# Nanobody substitutions against a glutathione-dependent formaldehyde-activating enzyme

The target is the glutathione-dependent formaldehyde-activating enzyme from Pseudovibrio.

Target sequence: MHEISHGECSCGGTHVKLKLHKPLSEYTPRRCSCDYCTQHDGIYLSHPKGELLIEASQPLTEEKQGSQQATILFCPACNDLIAVTCQINNQLKGAVRAPLLQDYPVLPPAQTVSPASLSPEERLNRWDQVWLSVDLKVAQ

Starting nanobody, numbered sequentially along the chain: QLQLVESGGGLVQAGGSLRLSCTASGSAHWMGWFRQGPGKEREFVAVINSKGDRPYYVDSVKGRFTISRDNAKNTLYLQMNSLKSEDTAVYYCAANIRESPAELYWGKGTRVTVSS

Computed backbone of the complex, before any changes:
């Protein structure tokens, strides 16, 4: 049995569907404490068996993190942070910004995490182990 | 299927004002204005959330254009003040519906010409 959680950016131009095998309330989001993520309210939710569908009315704005490994997606109209993604083994993986979700209040308090000192290869392996499968659809 | 009909375009002198309207055939979720100038790609101008209380603008129109909507009339507006020749374009209304946010519906456009 799968549970589907819905969310959208502030303007409504980007919508997310998060498919998980347990109720949303059983997943703990992670708050990244770095300056960049604090500036953008970077609270992320992911699970390796979960699926994220991003449906956007316009192509999303892309920005790379300082390491150039991950792509951060923003709504081009309202500049809300949507998700962080990376192509891993020819599969798009990522984490959704949890405050986008309609039912965000049911989530447990976010666990604050600090960036670990990981090599580029170690980061990809960790992301593959914890991030969602991502499908991105943009209106034509 | 959502149908969008724009009106209010026309010829106006630089520095002038014009108000565009777009009536939707039903409830729209996200609504916005785009424009396409001569020889250019279609570009974002302004969007507004479904509630109508959070407008967003491209930098080149901030302070001059005001987007609003009247949900009781299913109508979107764009008040364009201090018009410049660079604002000359066909203006398109766009919207999605809550059930299919990646499907964007477009009007046929209304032409705005700003003369010097």
């Amino acid at each position: 049995m799968h549970e589907i959680s819905h969310g959208e950016c502030s303007c409504g131009g980007t919508h997310v569907k998060l498919k998980l095998h347990k109720p949303l309330s059983e997943y703990t989001p992670r708050r990244c404490s770095c300056d960049y993520c604090t500036q953008h309210d970077g609270i992320y939710l992911s699970h390796p068996k979960g699926e994220l569908l991003i449906e956007a009315s316009q192509p999303l704005t892309e920005e790379k993190q300082g390491s150039q490994q991950a792509t951060i997606l923003f709504c081009p109209a309202c500049n809300d942070l949507i998700a962080v993604t990376c192509q891993i083994n020819n599969q798009l993986k990522g984490a959704v910004r949890a405050p986008l979700l309609q039912d965000y209040p049911v989530l447990p308090p976010a666990q604050t995490v600090s960036p670990a000192s990981l090599s580029p290869e170690e980061r990809l392996n960790r992301w593959d182990q914890v991030w969602l499968s991502v499908d991105l659809k943009v209106a034509q | 299927q959502l149908q969008l009909v724009e009106s209010g375009g026309g010829l106006v002198q630089a520095g002038g004002s014009l108000r565009l309207s777009c009536t939707a055939s039903g409830s729209a979720h996200w609504m916005g204005w785009f424009r396409q100038g001569p020889g250019k790609e279609r570009e974002f101008v302004a969007v507004i959330n479904s509630k109508g209380d959070r407008p967003y603008y491209v930098d080149s129109v901030k302070g001059r254009f005001t987007i609003s909507r009247d949900n009781a009339k299913n109508t979107l507006y764009l008040q364009m003040n201090s018009l410049k020749s660079e604002d000359t374009a066909v203006y398109y209304c766009a919207a999605n519906i809550r059930e299919s946010p990646a499907e964007l519906y477009w009007g046929k456009g209304t032409r705005v010409t700003v003369s010097s």

None of these binders has been made or assayed, so all structures and binding effects are predictions.

## W30->L/Y56->F/L104->T

The predicted effect of W30->L/Y56->F/L104->T is reduced target engagement relative to the starting design. The mutant shrinks an aromatic residue at the end of the binder's CDR1 loop, removes a hydroxyl just past the CDR2 loop and puts a small polar side chain late in CDR3. Neither design can be placed on the target with confidence, so contacts cannot explain the loss. The starting design remains the current lead.

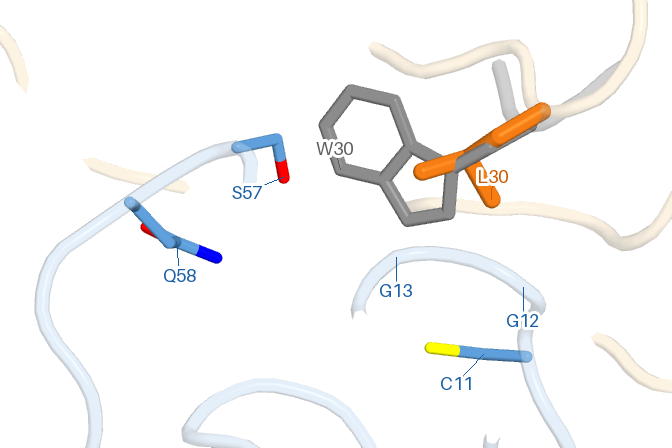
Binder substitution W30->L with target C11, G12, G13, S57 and Q58, showing the old side chain in gray, the new one in orange and target residues in blue. The close-ups each come from a single predicted structure, whose polar contacts are dashed; a bond that most other predictions lack is treated as absent in the text.

## H29->N

Once H29->N is introduced, the modelled interaction with the target weakens. Asparagine keeps some hydrogen-bonding ability at this CDR1 position but lacks the ring of histidine and its capacity to take a positive charge. Either property could matter, although the binding geometry is too uncertain before and after to say which.

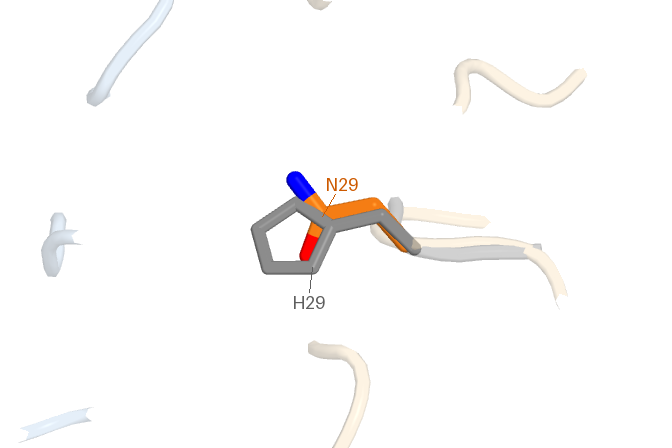
Binder substitution H29->N, with the old binder overlaid on the new pose and no target residue near enough to draw.

## H29->Y

Compared with the current lead, H29->Y produces looser predicted binding. Tyrosine offers a larger ring with a polar tip, yet the binder still has no well-defined position on the target. With both an amide and a phenol ranking below it, histidine may suit this position in size or chemistry, and H29 stays.

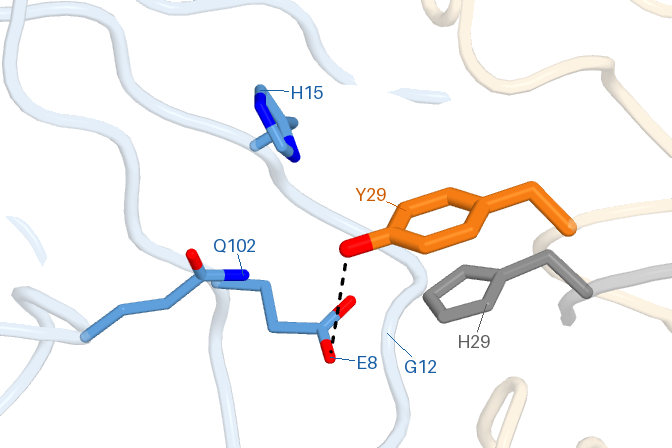
Binder substitution H29->Y with target E8, G12, H15 and Q102.

## L104->T

The L104->T mutant is predicted to bind the target worse. Taken alone, this CDR3 substitution trades leucine for a shorter, more polar side chain that branches close to the backbone. It may account for part of the earlier triple mutant's loss, but there are no dependable contacts to show why.

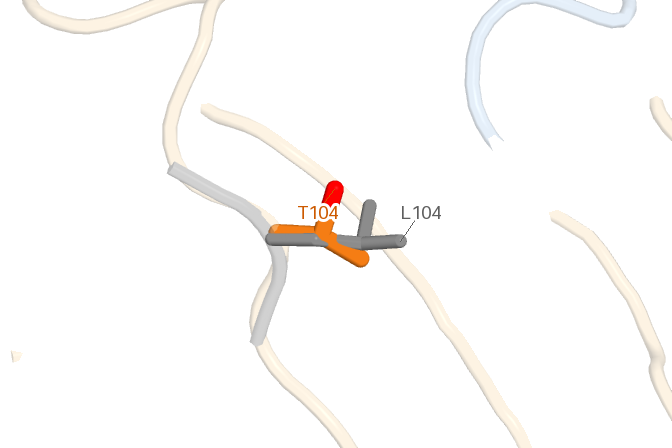
Binder substitution L104->T, with the old binder superposed on the new pose and no target residue within drawing distance.

## W30->H

With W30->H, computed target engagement falls below that of the current lead. Histidine keeps an aromatic ring at the end of CDR1 while making it smaller and more polar. The binder's placement stays unresolved, so the result suggests only that a smaller ring is not enough in itself.

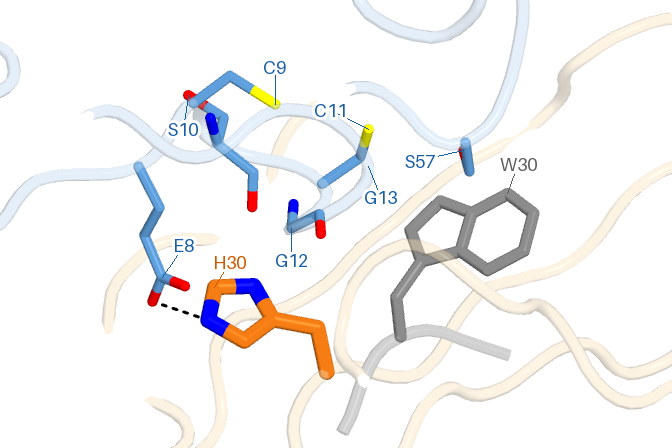
Binder substitution W30->H with target E8, C9, S10, C11, G12, G13 and S57.

## I48->L

Introducing I48->L weakens the predicted interaction. This position lies on the strand leading into CDR2 and usually faces the nanobody's core, where moving a methyl branch could disturb the support for the loop. That is an inference from the fold, since neither design yields a reliable complex.

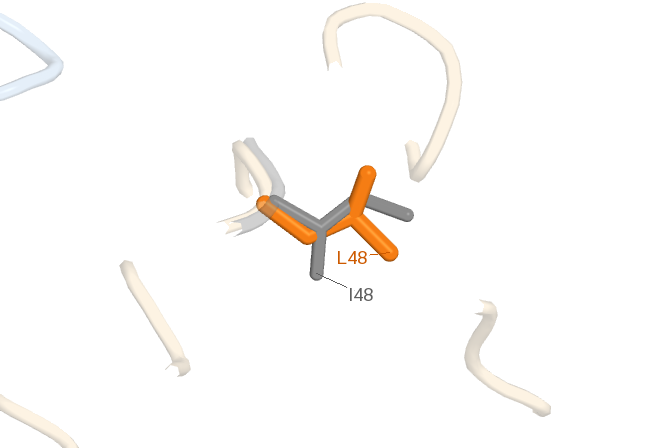
Binder substitution I48->L, with the old binder overlaid on the new pose and no target residue close enough to show.

## A102->K

A102->K gives looser modelled binding than the current lead. It replaces a methyl group in CDR3 with a long, flexible, positively charged side chain. The docking is uncertain with either residue, leaving the loss unexplained, and the starting design is still the current lead.

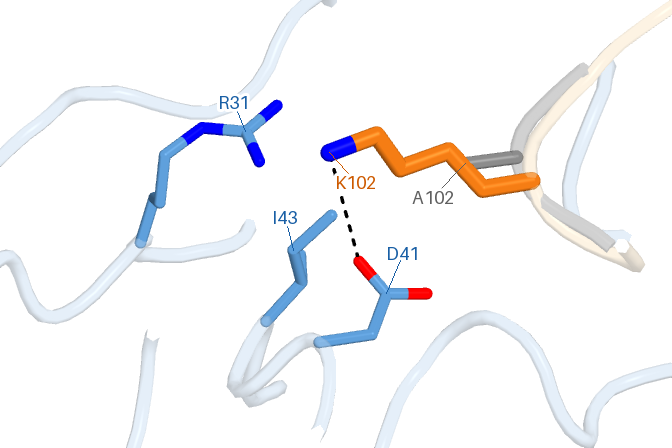
Binder substitution A102->K with target R31, D41 and I43, the old binder overlaid on the new pose.

## W30->Y

The W30->Y mutant is predicted to bind the target far better. Where the starting design has no settled orientation, this one docks in a defined way. Binder Y30 lies against the target loop residues C11, G12 and G13, touches S57 and forms a hydrogen bond to Q58.

Glycines leave the backbone exposed, offering a surface that a flat ring can cover closely. Tyrosine plausibly has the size and reach for this patch, whereas tryptophan may be too bulky and histidine too short. This mutant becomes the current lead.

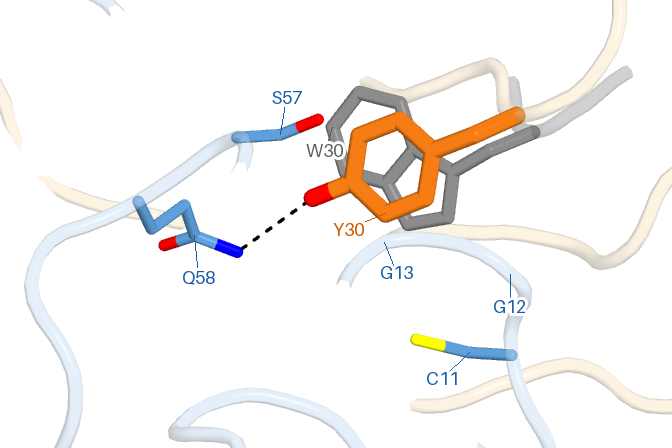
Binder substitution W30->Y with target C11, G12, G13, S57 and Q58.

## A102->L

The effect of A102->L is a large gain in predicted target engagement. Binder A102 already touches the target strand residues E55 and K137, and leucine keeps those contacts while extending to V138. Hydrogen bonds to target S57 from binder N96 and the backbone of P101 are lost along the way.

Although E55 and K137 have charged tips, their hydrocarbon stems can form a nonpolar surface with V138. Leucine probably covers it more fully than alanine. The earlier lysine is an imperfect comparison because that binder still carried W30. L102 joins Y30 in the current lead.

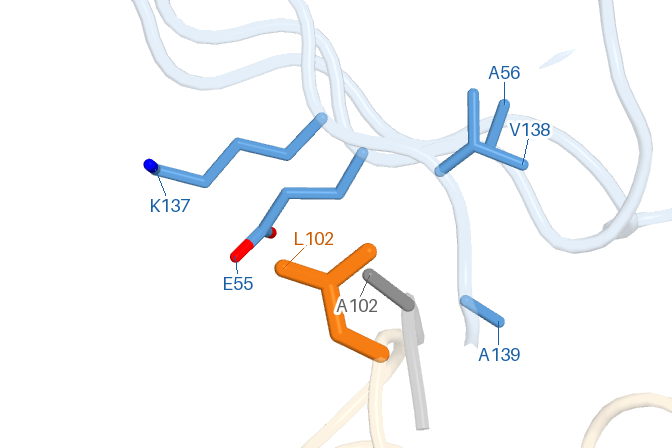
Binder substitution A102->L with target E55, A56, K137, V138 and A139.

## Y56->I

Once Y56->I is introduced, the modelled interaction weakens sharply. In the current lead, binder Y56 rests against target S10, C11 and C78, bridging separate loops. With isoleucine, the binder no longer has a reliable placement. A short, branched side chain probably cannot span the surface that the ring covers, even though it is hydrophobic.

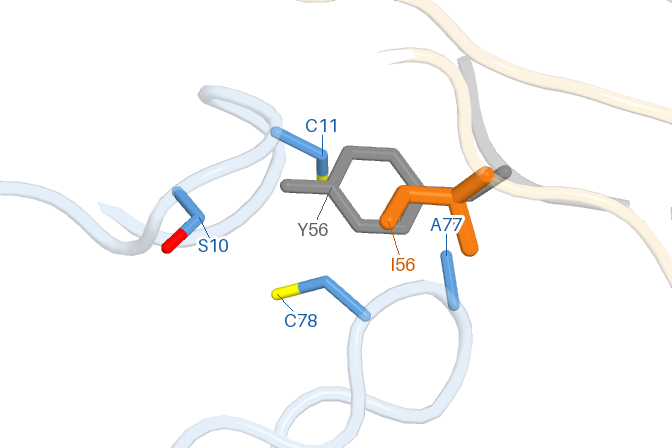
Binder substitution Y56->I with target S10, C11, A77 and C78.

## N49->S/Y56->L/L102->W

Against the current lead, N49->S/Y56->L/L102->W produces far looser predicted binding. Each substitution alters a contacting residue: binder N49 in CDR2 touches target C11, Y56 covers S10, C11 and C78, and L102 meets E55, K137 and V138. The mutant's own contacts cannot be assigned with confidence.

Losing the ring at position 56 is a plausible cause, given the isoleucine result. However, tryptophan could also crowd the target strands, and serine could fall short of C11. The effects cannot be separated, and none of these substitutions is kept.

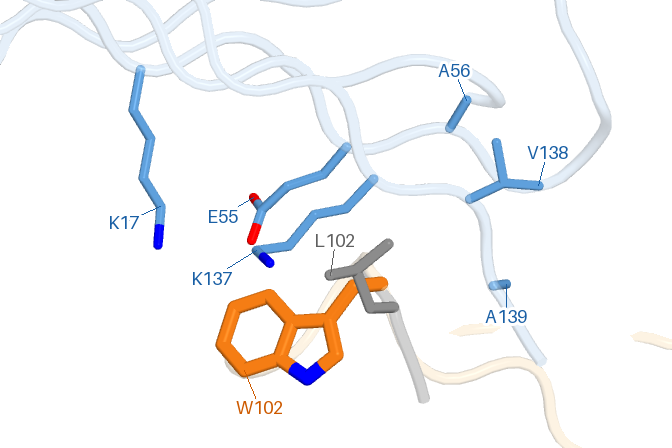
Binder substitution L102->W with target K17, E55, A56, K137, V138 and A139, the mutant overlaid on the earlier design's pose.

## P101->R

The P101->R mutant is expected to bind far worse. Binder P101 sits against target H15 and E55, and replacing it leaves the complex without a dependable geometry. Arginine might seem a natural partner for E55, but proline provides a compact contact surface and restricts the backbone. That stiffness may help CDR3 present the neighboring L102, so a possible charge pair appears to be a poor trade.

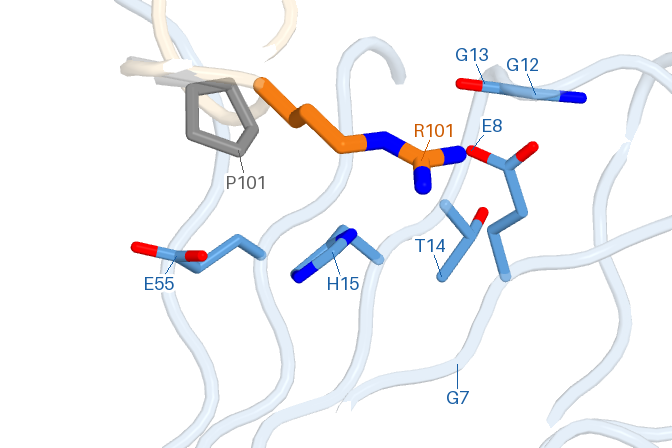
Binder substitution P101->R with target G7, E8, G12, G13, T14, H15 and E55, the mutant overlaid on the earlier design's pose.

## V47->T/P55->G/Y56->F

With V47->T/P55->G/Y56->F, predicted target engagement improves on the current lead. The substitutions lie in and around CDR2. Binder T47 touches target C11 as valine did, and F56 keeps the contacts of tyrosine with S10, C11 and C78. Position 55 makes no persistent target contact as either proline or glycine. Elsewhere, binder Y30 loses its hydrogen bond to target Q58, and binder N49 no longer touches C11.

These contacts do not explain the gain, and no single substitution can take the credit. Threonine preserves the shape of valine and phenylalanine preserves the ring, while glycine may let the backbone settle differently. The result does suggest that the hydroxyl at position 56 and the hydrogen bond to Q58 are dispensable here. All three substitutions pass into the current lead.

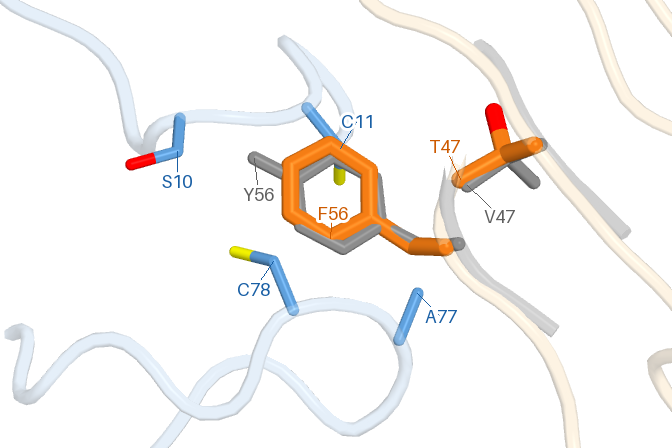
Binder substitutions Y56->F and V47->T with target S10, C11, A77 and C78.

## Y30->S

Introducing Y30->S greatly weakens the computed interaction. In the current lead, binder Y30 lies against target G13 and S57. Serine instead touches G12 and forms a hydrogen bond to the backbone of C11. Binder N49 also regains its contact with target C11, and binder L104 reaches target S57.

The new contacts apparently cannot make up for the missing ring. Together with the tryptophan and histidine results, this points to a need for an aromatic side chain of suitable size, and Y30 stays.

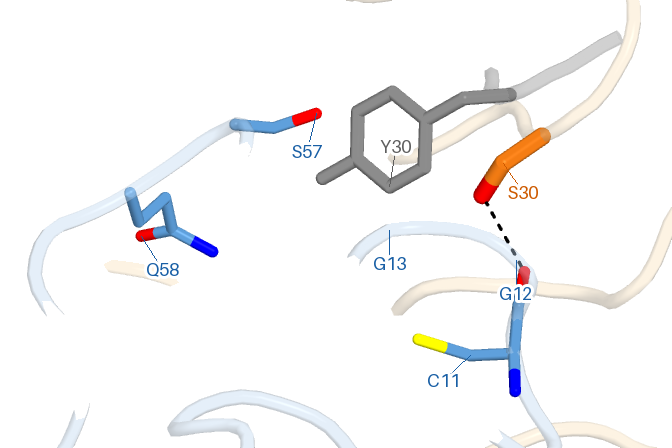
Binder substitution Y30->S with target C11, G12, G13, S57 and Q58.

## Y30->Q/T47->I/P101->L

Y30->Q/T47->I/P101->L yields much looser modelled binding than the current lead. It removes the ring over target G13 and S57, enlarges the residue beside target C11 and replaces the proline against target H15 and E55. No trustworthy binding orientation remains. Single substitutions at binder positions 30 and 101 have already been costly, so both are suspects, but these particular replacements are not assessed individually. The current lead is unchanged.

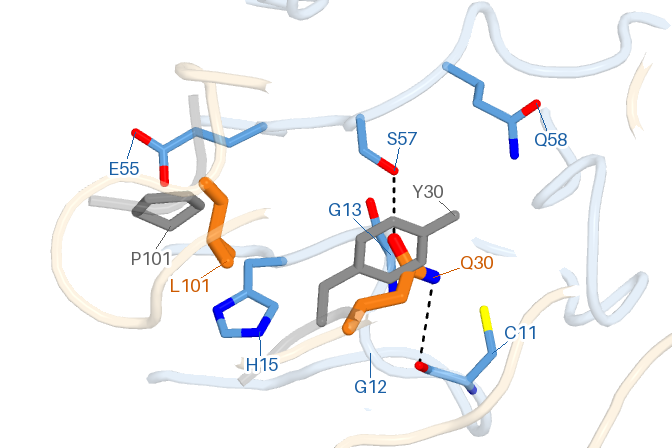
Binder substitutions Y30->Q and P101->L with target C11, G12, G13, H15, E55, S57 and Q58.

## T47->M

The T47->M mutant is predicted to bind the target far worse. Methionine keeps the contact that threonine makes with target C11 and extends to A77, while binder L102 gains a contact with target A139. At the same time, the binder's framework residue F44 loses its contact with target Q58.

The longer side chain may act as a wedge, shifting the binder in a space that accommodates valine or threonine. Reaching more of the target does not guarantee a better fit, and T47 is retained.

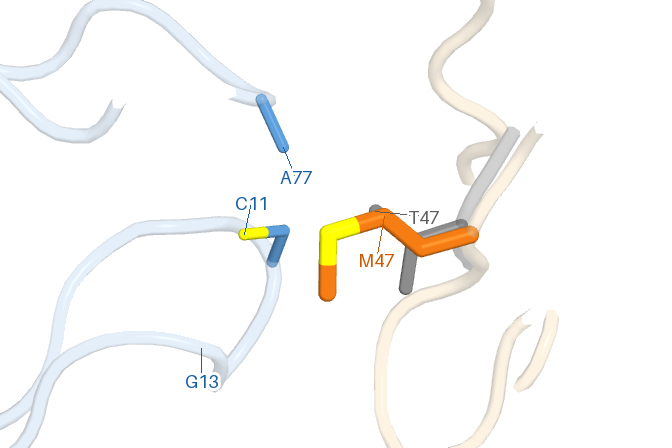
Binder substitution T47->M with target C11, G13 and A77.

## W30->Y/V47->T/P55->G/Y56->F/A102->L

The best design overall carries W30->Y/V47->T/P55->G/Y56->F/A102->L. It has a confidently modelled interface and is predicted to bind far better than the starting nanobody.

Final sequence: QLQLVESGGGLVQAGGSLRLSCTASGSAHYMGWFRQGPGKEREFVATINSKGDRGFYVDSVKGRFTISRDNAKNTLYLQMNSLKSEDTAVYYCAANIRESPLELYWGKGTRVTVSS

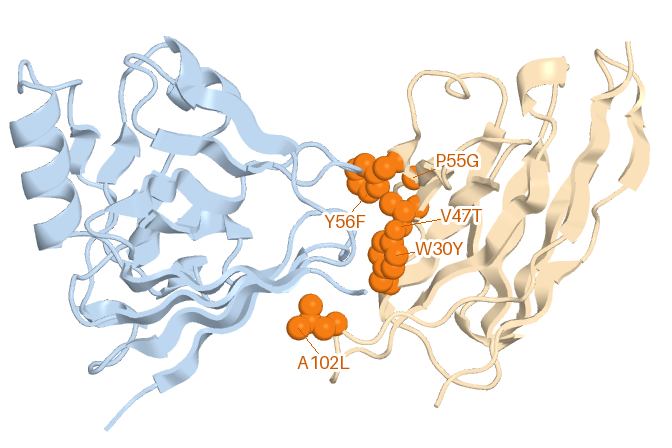
The whole final complex, with the target in pale blue, the binder in pale orange and the side chains that differ from the start as orange spheres.

## What the predictions favor

The predictions favor aromatic rings against the target's loops. Tyrosine at binder position 30 covers target G13 and S57 and outranks tryptophan, histidine and serine. At position 56, phenylalanine or tyrosine spans target S10, C11 and C78. Position 47, beside target C11, suits a compact residue such as threonine or valine.

Against the target's strands, the preferred CDR3 has P101 on H15 and E55, followed by L102 on E55, K137 and V138. Binder H29 adds a hydrogen bond to target E8. In the framework, F34 and F44 both meet target Q58, and F44 also touches A77, although no mutant probes either position.

The substitutions to avoid are those that remove the ring at 30 or 56, put a long side chain at 47 or exchange the proline at 101 for arginine. Across these mutants, predicted binding appears to depend more on side-chain shape and close packing than on added hydrogen bonds.